Nanobody substitutions against a VapC family toxin

The nanobody covered a mostly helical surface of its target, a VapC family toxin of a type II toxin-antitoxin system from unclassified Spirochaetota. This surface combined a hydrophobic stretch of phenylalanine, leucine, isoleucine and methionine with polar and charged side chains. All structures were computed, and each change in binding reflected how a predictive model rated the variant's interface, with nothing measured.

Target sequence: MKALDTNIIIRFLVNDDRKQGEAVKTLFIKAERRGESFFISNTVLLETIYVLDSVYEYDRQEILNALELMSMMKILVFENPVVVHDLIRSGRKSTVELEDLLVGLIAREHGCETTITFDKKAAASKLFEMLR

Starting nanobody: EVQLVESGGGLVQAGGSLRLSCAASGFTSSISVFYWYRQAPGKEREWVAAIANDGSTDYADSVKGRFTISRDNSKNTVYLQMNSLKPEDTAVYYCNVLFLDLGFNAYTYWGQGTQVTVSS

Predicted complex (target, then binder):
Amino acid sequence: MKALDTNIIIRFLVNDDRKQGEAVKTLFIKAERRGESFFISNTVLLETIYVLDSVYEYDRQEILNALELMSMMKILVFENPVVVHDLIRSGRKSTVELEDLLVGLIAREHGCETTITFDKKAAASKLFEMLR
Amino acid sequence: EVQLVESGGGLVQAGGSLRLSCAASGFTSSISVFYWYRQAPGKEREWVAAIANDGSTDYADSVKGRFTISRDNSKNTVYLQMNSLKPEDTAVYYCNVLFLDLGFNAYTYWGQGTQVTVSS
């Protein structure tokens, strides 16, 4: 099993480069036919969210829709599939930044009670608690 | 070529019910999610409910227990059963679909919306 770097995912989702976009789609078609899959780490997932927001100026719902699309693709294997599912659900119901939700959900999946933060906005989620 | 047509909106008294329909045409897909969104005057569009290919559903907290999303894959039609309607449910309701074709091309489409008005 091979892993995908963030730029492969971005070319797939944004499709702003014809040649690279077609190469990624060809890669995915071949993998589907062969019953193969690609690994997506939490690090790559976090970077994807950041790039979509900061570089491509996707709004919250566009980012969530992209993540939901990826979550349904059998050729993609996420490091923590439960975290991805919970990120999408929580992200639609909350105004907490998606990157913060991901941080808190990963910690909870590893058995953490909360994640300590200085960020008042993140602490609106029960995943976090303010220091002080 | 892909079209989403909403229907079933109207005027209803508080506590009443409506059933919205969203008929999709012009696509074939193995992976899709249908959404209902709504937009009240002067407010941002908000997510209401989702239903995936496998029938899994999710709801905004404000409608959970009152609204039910369902789909008929044979008709490419999605429904929103709205019960115990409140004046704050007054909005234009939009159907939205996200899907992949067999070539891994991603598509999103929006319907034109249907008005729901809930009077006191």

Residues were numbered sequentially along each chain, without an antibody numbering scheme. In the starting model, the binder's CDR3 lay across target Phe12, Phe28, Ile29, Leu69, Met73 and Ile75. CDR1 met the target around Glu68 and Met72, while framework and CDR2 residues reached target Gln61, Arg89, Arg92 and Lys93. Each candidate was made by substitution in the best design so far and compared with it.

1. Phe104Trp enlarged a CDR3 ring that rested against target Phe28, Ile29, Glu32, Met73 and Ile75. Predicted affinity fell, and the substitution was dropped. Tryptophan kept those neighbours, reached target Phe12 and Lys25, and formed a hydrogen bond to Glu32. The contacts did not explain the loss, although the bulkier indole may have fitted less comfortably.

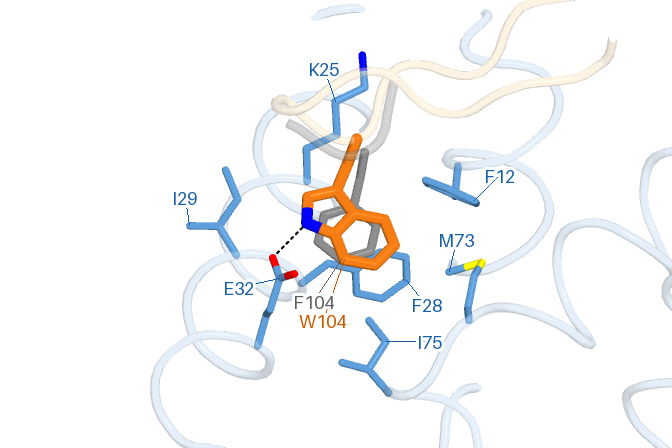
Phe104Trp near target Phe28, Ile29, Glu32 and Met73, with the old side chain gray, the new one orange and target residues blue. Here and below, any dashes link polar atoms that lie close in one sampled model; the text follows the consensus of the predictions, so the two can differ.

2. Tyr35Leu replaced a CDR1 tyrosine that lay against target Asn65, Glu68 and Arg92 and hydrogen-bonded to the latter two. The candidate came out far behind in the prediction. Leucine only grazed Asn65 and Arg92, and the binder shifted, losing contacts that included the salt bridge from its Asp58 to target Arg89. The tyrosine's reach and hydroxyl probably helped anchor the binder on this polar patch.

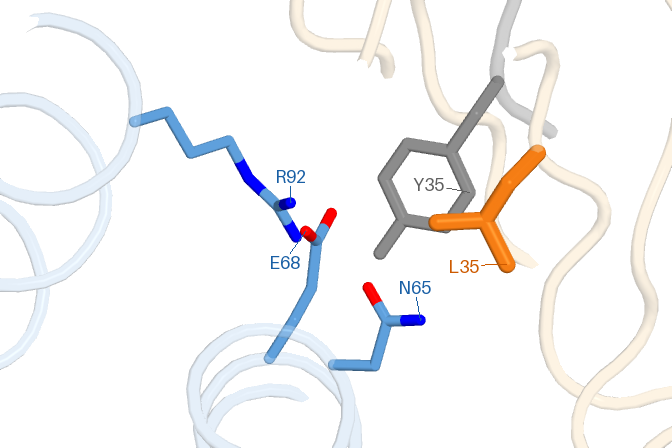
Tyr35Leu beside target Asn65, Glu68 and Arg92.

3. Gly103Asp put an acidic side chain on a CDR3 glycine that only brushed target Lys25 and Ile29. Predicted affinity was essentially unchanged, so glycine stayed. The aspartate remained just as peripheral and formed no salt bridge with Lys25, suggesting that mere proximity to an opposite charge was worth little.

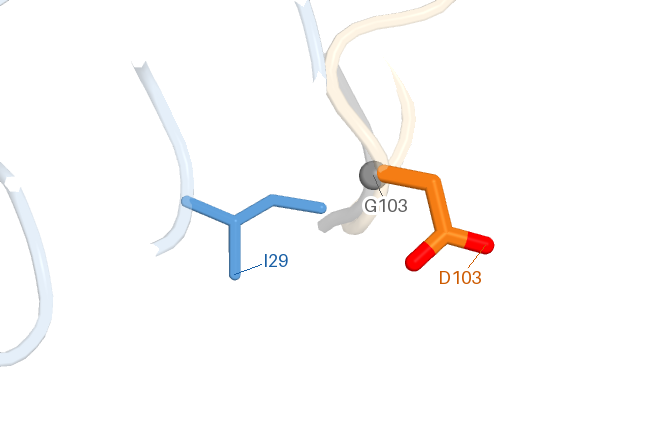
Gly103Asp beside target Ile29.

4. Asn96His + Leu100Ser changed two CDR3 residues: the asparagine lightly touched target Asn65, and the leucine sat against target Phe12, Leu69 and Met73. The pair underperformed badly in silico. The binder could no longer be placed reliably, so no new contacts could be read. Trading leucine for a small polar group on a hydrophobic patch was a plausible cause, but the histidine's effect could not be separated from it.

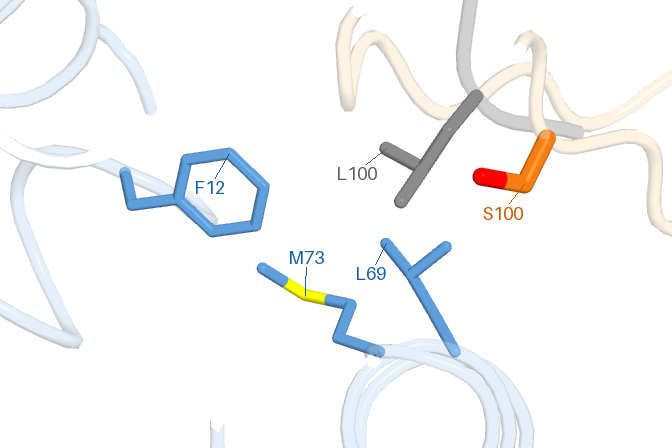
Leu100Ser with target Phe12, Leu69 and Met73.

5. Phe104Pro exchanged the aromatic ring among target Phe28, Ile29, Met73 and Ile75 for a residue that constrains the backbone. Predicted affinity fell steeply, and the model gave no dependable arrangement of the complex. Proline probably left much of the hydrophobic site unfilled and may also have distorted CDR3.

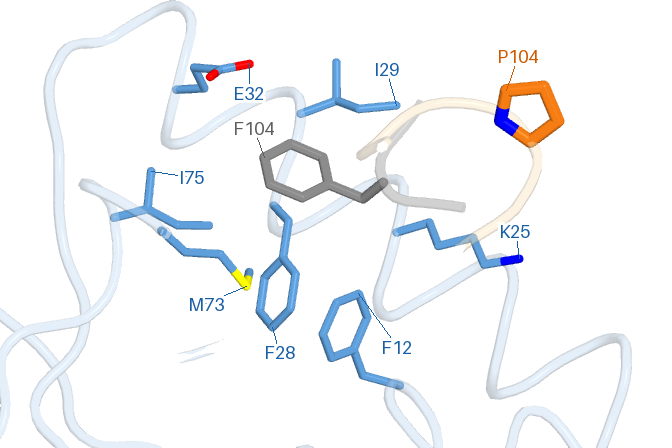
Phe104Pro laid onto the earlier design's pose, near target Phe28, Ile29, Met73 and Ile75.

6. Tyr35Arg placed a positive charge where the tyrosine hydrogen-bonded to target Glu68 and Arg92. In the prediction, this candidate came out far behind, with no trustworthy binding orientation. Arginine could in principle pair with Glu68, but it may have been repelled by Arg92. Like leucine, it also lacked the rigid ring that presented a hydroxyl to both partners.

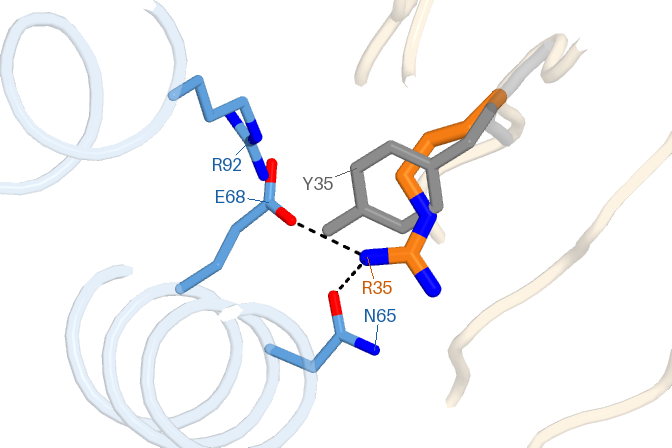
Tyr35Arg with target Asn65, Glu68 and Arg92.

7. Gly103Asn + Asn105Tyr altered both neighbours of binder Phe104. The glycine made scant contact with the target, whereas the asparagine leaned on target Lys25 and hydrogen-bonded to it. The candidate underperformed in silico and was set aside. Binder Asn103 now touched target Ile29, and binder Tyr105 and Phe104 both lay against Lys25, but the hydrogen bond was gone. Its loss may have outweighed the added packing, though neither substitution was tested alone.

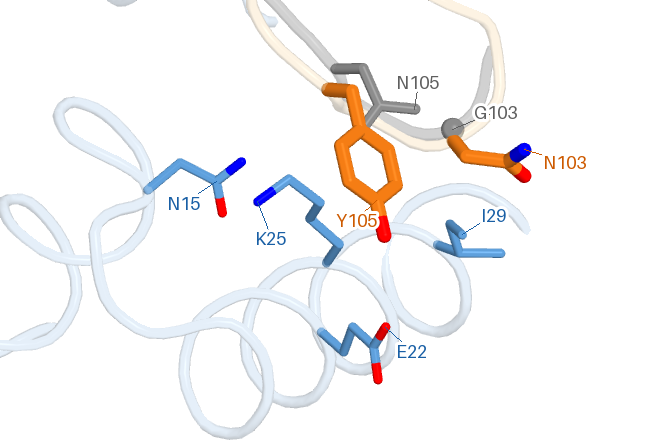
Gly103Asn + Asn105Tyr near target Asn15, Glu22, Lys25 and Ile29.

8. Ala106Tyr enlarged a CDR3 residue that only just reached target Leu69. Predicted affinity rose, and this became the best design so far. The tyrosine settled against target Ala66 and Leu69. Elsewhere, binder Tyr37 gained a hydrogen bond to target Asn65, while binder Val33 lost its contact with target Glu68. The ring probably helped by covering nonpolar helix surface that alanine had left open.

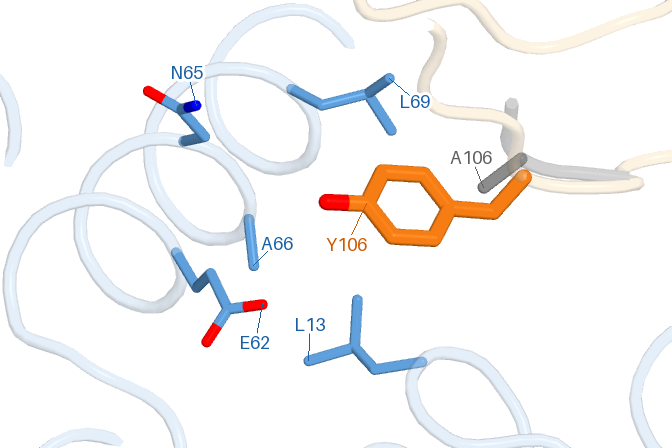
Ala106Tyr among target Leu13, Glu62, Asn65, Ala66 and Leu69.

9. Phe104Lys introduced a flexible, charged chain in place of the ring that contacted target Glu32 and the hydrophobic cluster around Phe28. Predicted affinity fell sharply, and the binder's position became uncertain. Any attraction to Glu32 was probably too small to repay the loss of the ring and the cost of putting a charge among nonpolar side chains.

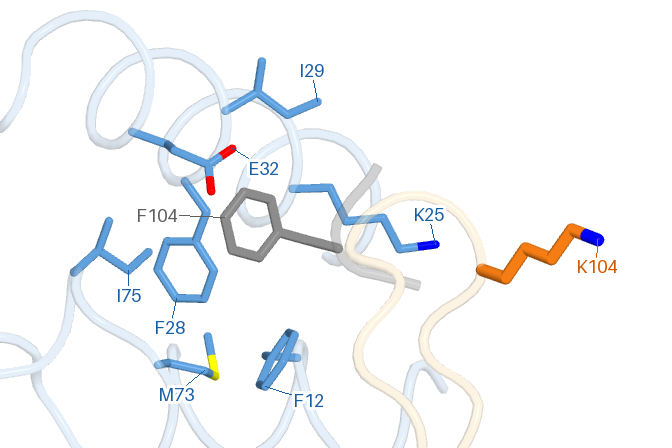
Phe104Lys laid onto the earlier design's pose, near target Phe28, Ile29, Glu32 and Ile75.

10. Phe104Ala cut the same side chain, which spanned target Phe28, Ile29, Met73 and Ile75, back to a methyl group. The candidate underperformed by a wide margin in silico and yielded no reliable complex. Because alanine brought neither a charge nor proline's backbone constraint, this was the clearest sign that the ring's packing itself mattered.

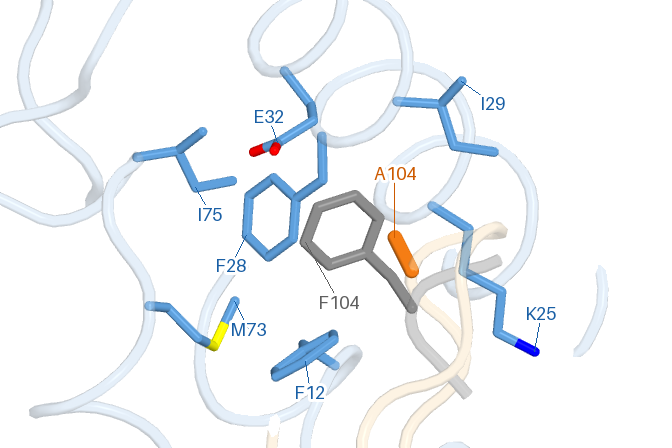
Phe104Ala with target Phe28, Ile29, Met73 and Ile75.

11. Val33Ile + Ala52Lys lengthened a CDR1 valine that rested on target Met72 and a CDR2 alanine that skimmed the same methionine. The pair came out ahead in the prediction and was carried forward alongside Tyr106. Binder Ile33 contacted target Glu68, Leu69 and Met72, while binder Lys52 lay along Glu68 and Met72 and formed a salt bridge with Glu68. The salt bridge to target Lys93 passed from binder Asp58 to Asp61. Fuller packing and the new charge pair could both have contributed, in unknown shares.

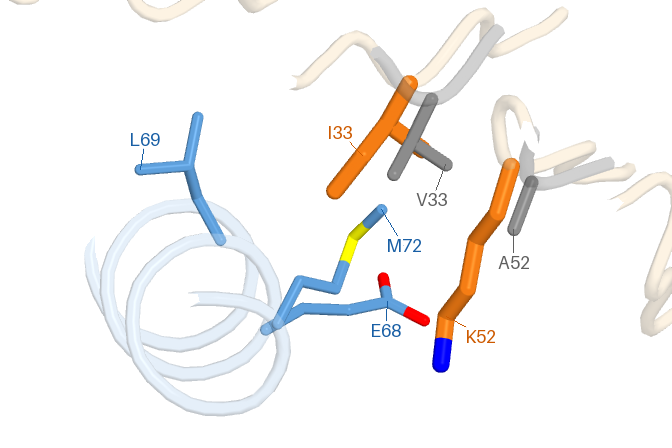
Val33Ile + Ala52Lys beside target Glu68, Leu69 and Met72.

12. Ile33Asn + Lys52Tyr replaced the isoleucine on target Glu68, Leu69 and Met72 and the lysine paired with Glu68. A large fall in predicted affinity followed. Binder Asn33 hydrogen-bonded to Glu68 and still touched Met72 but lost Leu69, and binder Tyr52 lay against target Arg89 instead of Glu68 and Met72. Binder Ile31 also came away from target Leu69 and Met73. Gains elsewhere, including a restored salt bridge from binder Asp58 to target Lys93, apparently could not offset the thinner hydrophobic packing and the missing charge pair at Glu68.

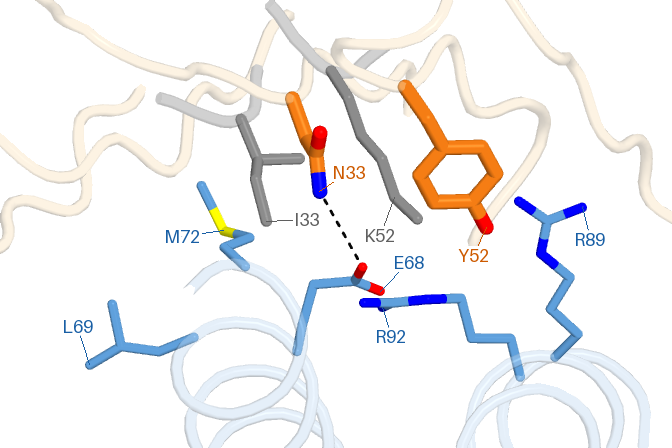
Ile33Asn + Lys52Tyr with target Glu68, Leu69, Met72, Arg89 and Arg92.

13. Ile31Leu moved the branch point of a CDR1 side chain that contacted target Leu69, Met72 and Met73. The candidate came out about level in the prediction, and isoleucine was retained. Leucine kept both methionines but gave up Leu69, which suggested that this position tolerated some variation in hydrophobic shape.

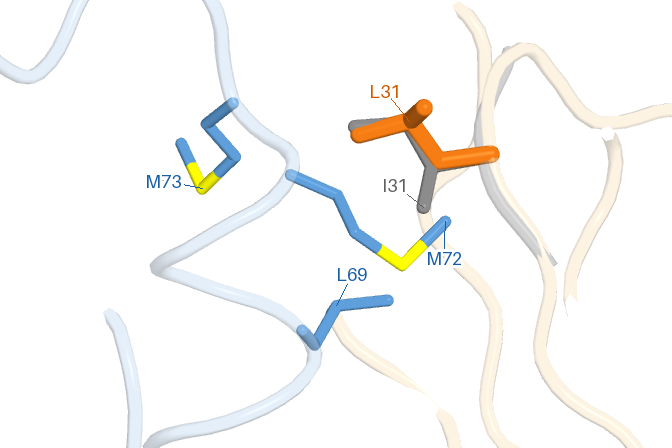
Ile31Leu beside target Leu69, Met72 and Met73.

14. Phe104Tyr added a hydroxyl to the ring seated against target Phe28, Ile29, Glu32, Met73 and Ile75. Predicted affinity held roughly steady, so phenylalanine remained. Like tryptophan, tyrosine added contacts with target Phe12 and Lys25 and a hydrogen bond to Glu32. Neither candidate showed a net benefit from these, and a single six-membered ring seemed to be what suited the site.

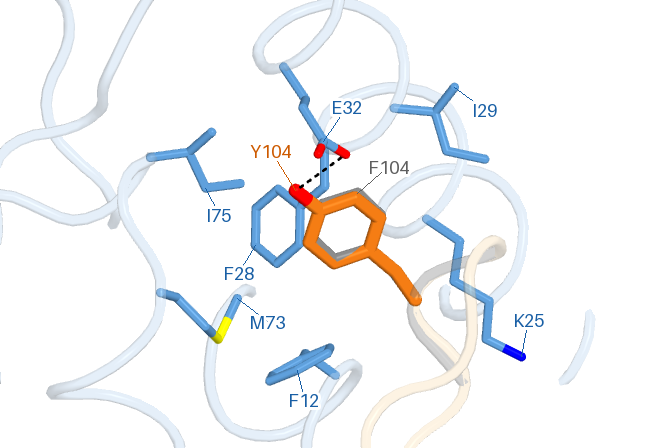
Phe104Tyr near target Phe12, Lys25, Phe28 and Glu32.

15. Leu98Thr put a smaller, more polar residue at a CDR3 position touching target Asn65 and Leu69. It outperformed the best design so far in silico and was kept. Threonine retained only the Leu69 contact, and binder Asp58 lost its salt bridge to target Arg89, so the contacts did not account for the gain. One possibility was that the shorter side chain eased crowding against the target helix.

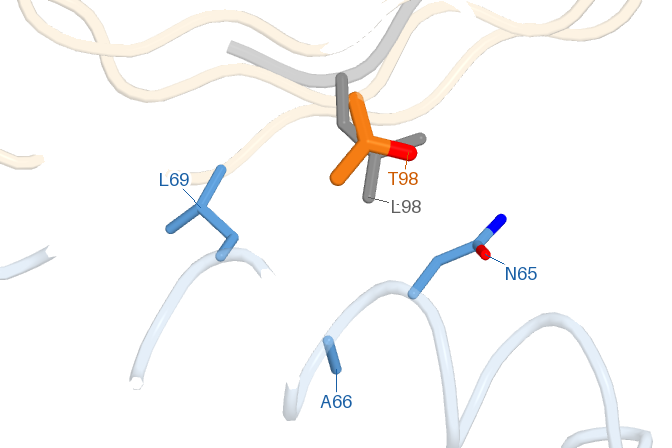
Leu98Thr with target Asn65, Ala66 and Leu69.

16. Asn105Ser shortened the CDR3 residue that both rested on target Lys25 and hydrogen-bonded to it. There was little change in predicted affinity, and asparagine stayed. Serine lost the packing but preserved the hydrogen bond. Together with candidate 7, this suggested that the polar interaction was the more useful of the two.

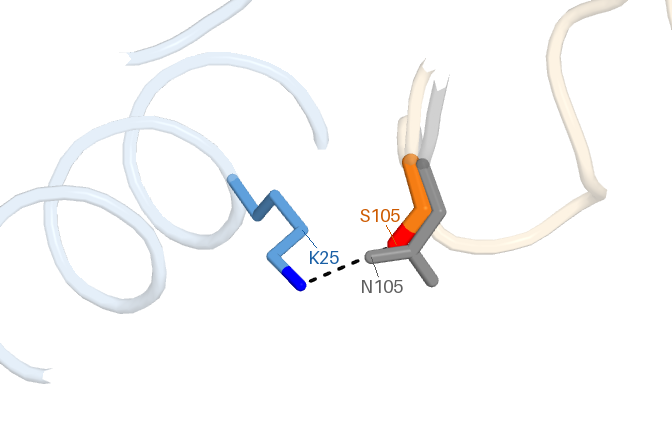
Asn105Ser beside target Lys25.

The best design overall was candidate 15, carrying Val33Ile + Ala52Lys + Leu98Thr + Ala106Tyr. It came out far ahead of the starting nanobody in the prediction, and its interface was modelled with confidence.

Final nanobody: EVQLVESGGGLVQAGGSLRLSCAASGFTSSISIFYWYRQAPGKEREWVAAIKNDGSTDYADSVKGRFTISRDNSKNTVYLQMNSLKPEDTAVYYCNVTFLDLGFNYYTYWGQGTQVTVSS

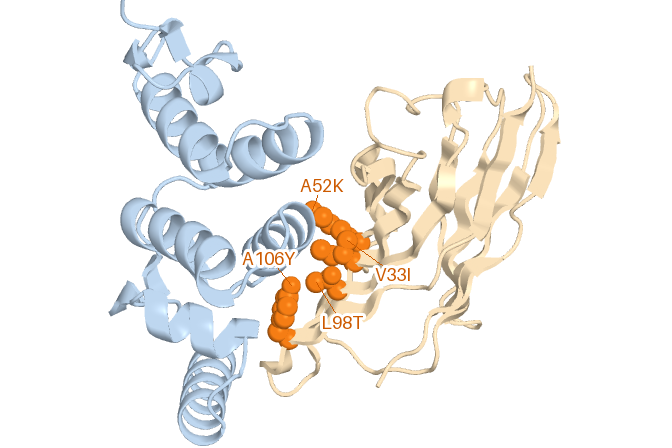
The final complex, with the target pale blue, the binder pale orange and the side chains that differ from the start as orange spheres.

Against this target, the predictions favored broad coverage of the hydrophobic stretch. In CDR3, that meant phenylalanine or tyrosine at binder position 104, against target Phe28, Ile29, Met73 and Ile75, and tyrosine at 106, which in the final model reached target Phe12, Leu13, Ala66 and Leu69. Threonine was preferred to leucine at 98. Aliphatic residues at binder positions 31, 33 and 100 completed the cover over target Leu69, Met72 and Met73, although the evidence for 33 and 100 came only from paired substitutions.

On the polar parts of the surface, the favored designs had binder Tyr35 hydrogen-bonded to target Glu68 and Arg92, binder Lys52 (introduced together with Ile33) paired with Glu68, and a small hydrogen-bonding residue at 105 facing target Lys25. The predictions disfavored alanine, proline, lysine and, less severely, tryptophan at 104, as well as leucine or arginine at 35 and the pairs that made 33 or 100 polar. Extra contacts alone did not reliably raise predicted affinity; the size and chemistry of each side chain appeared to matter more.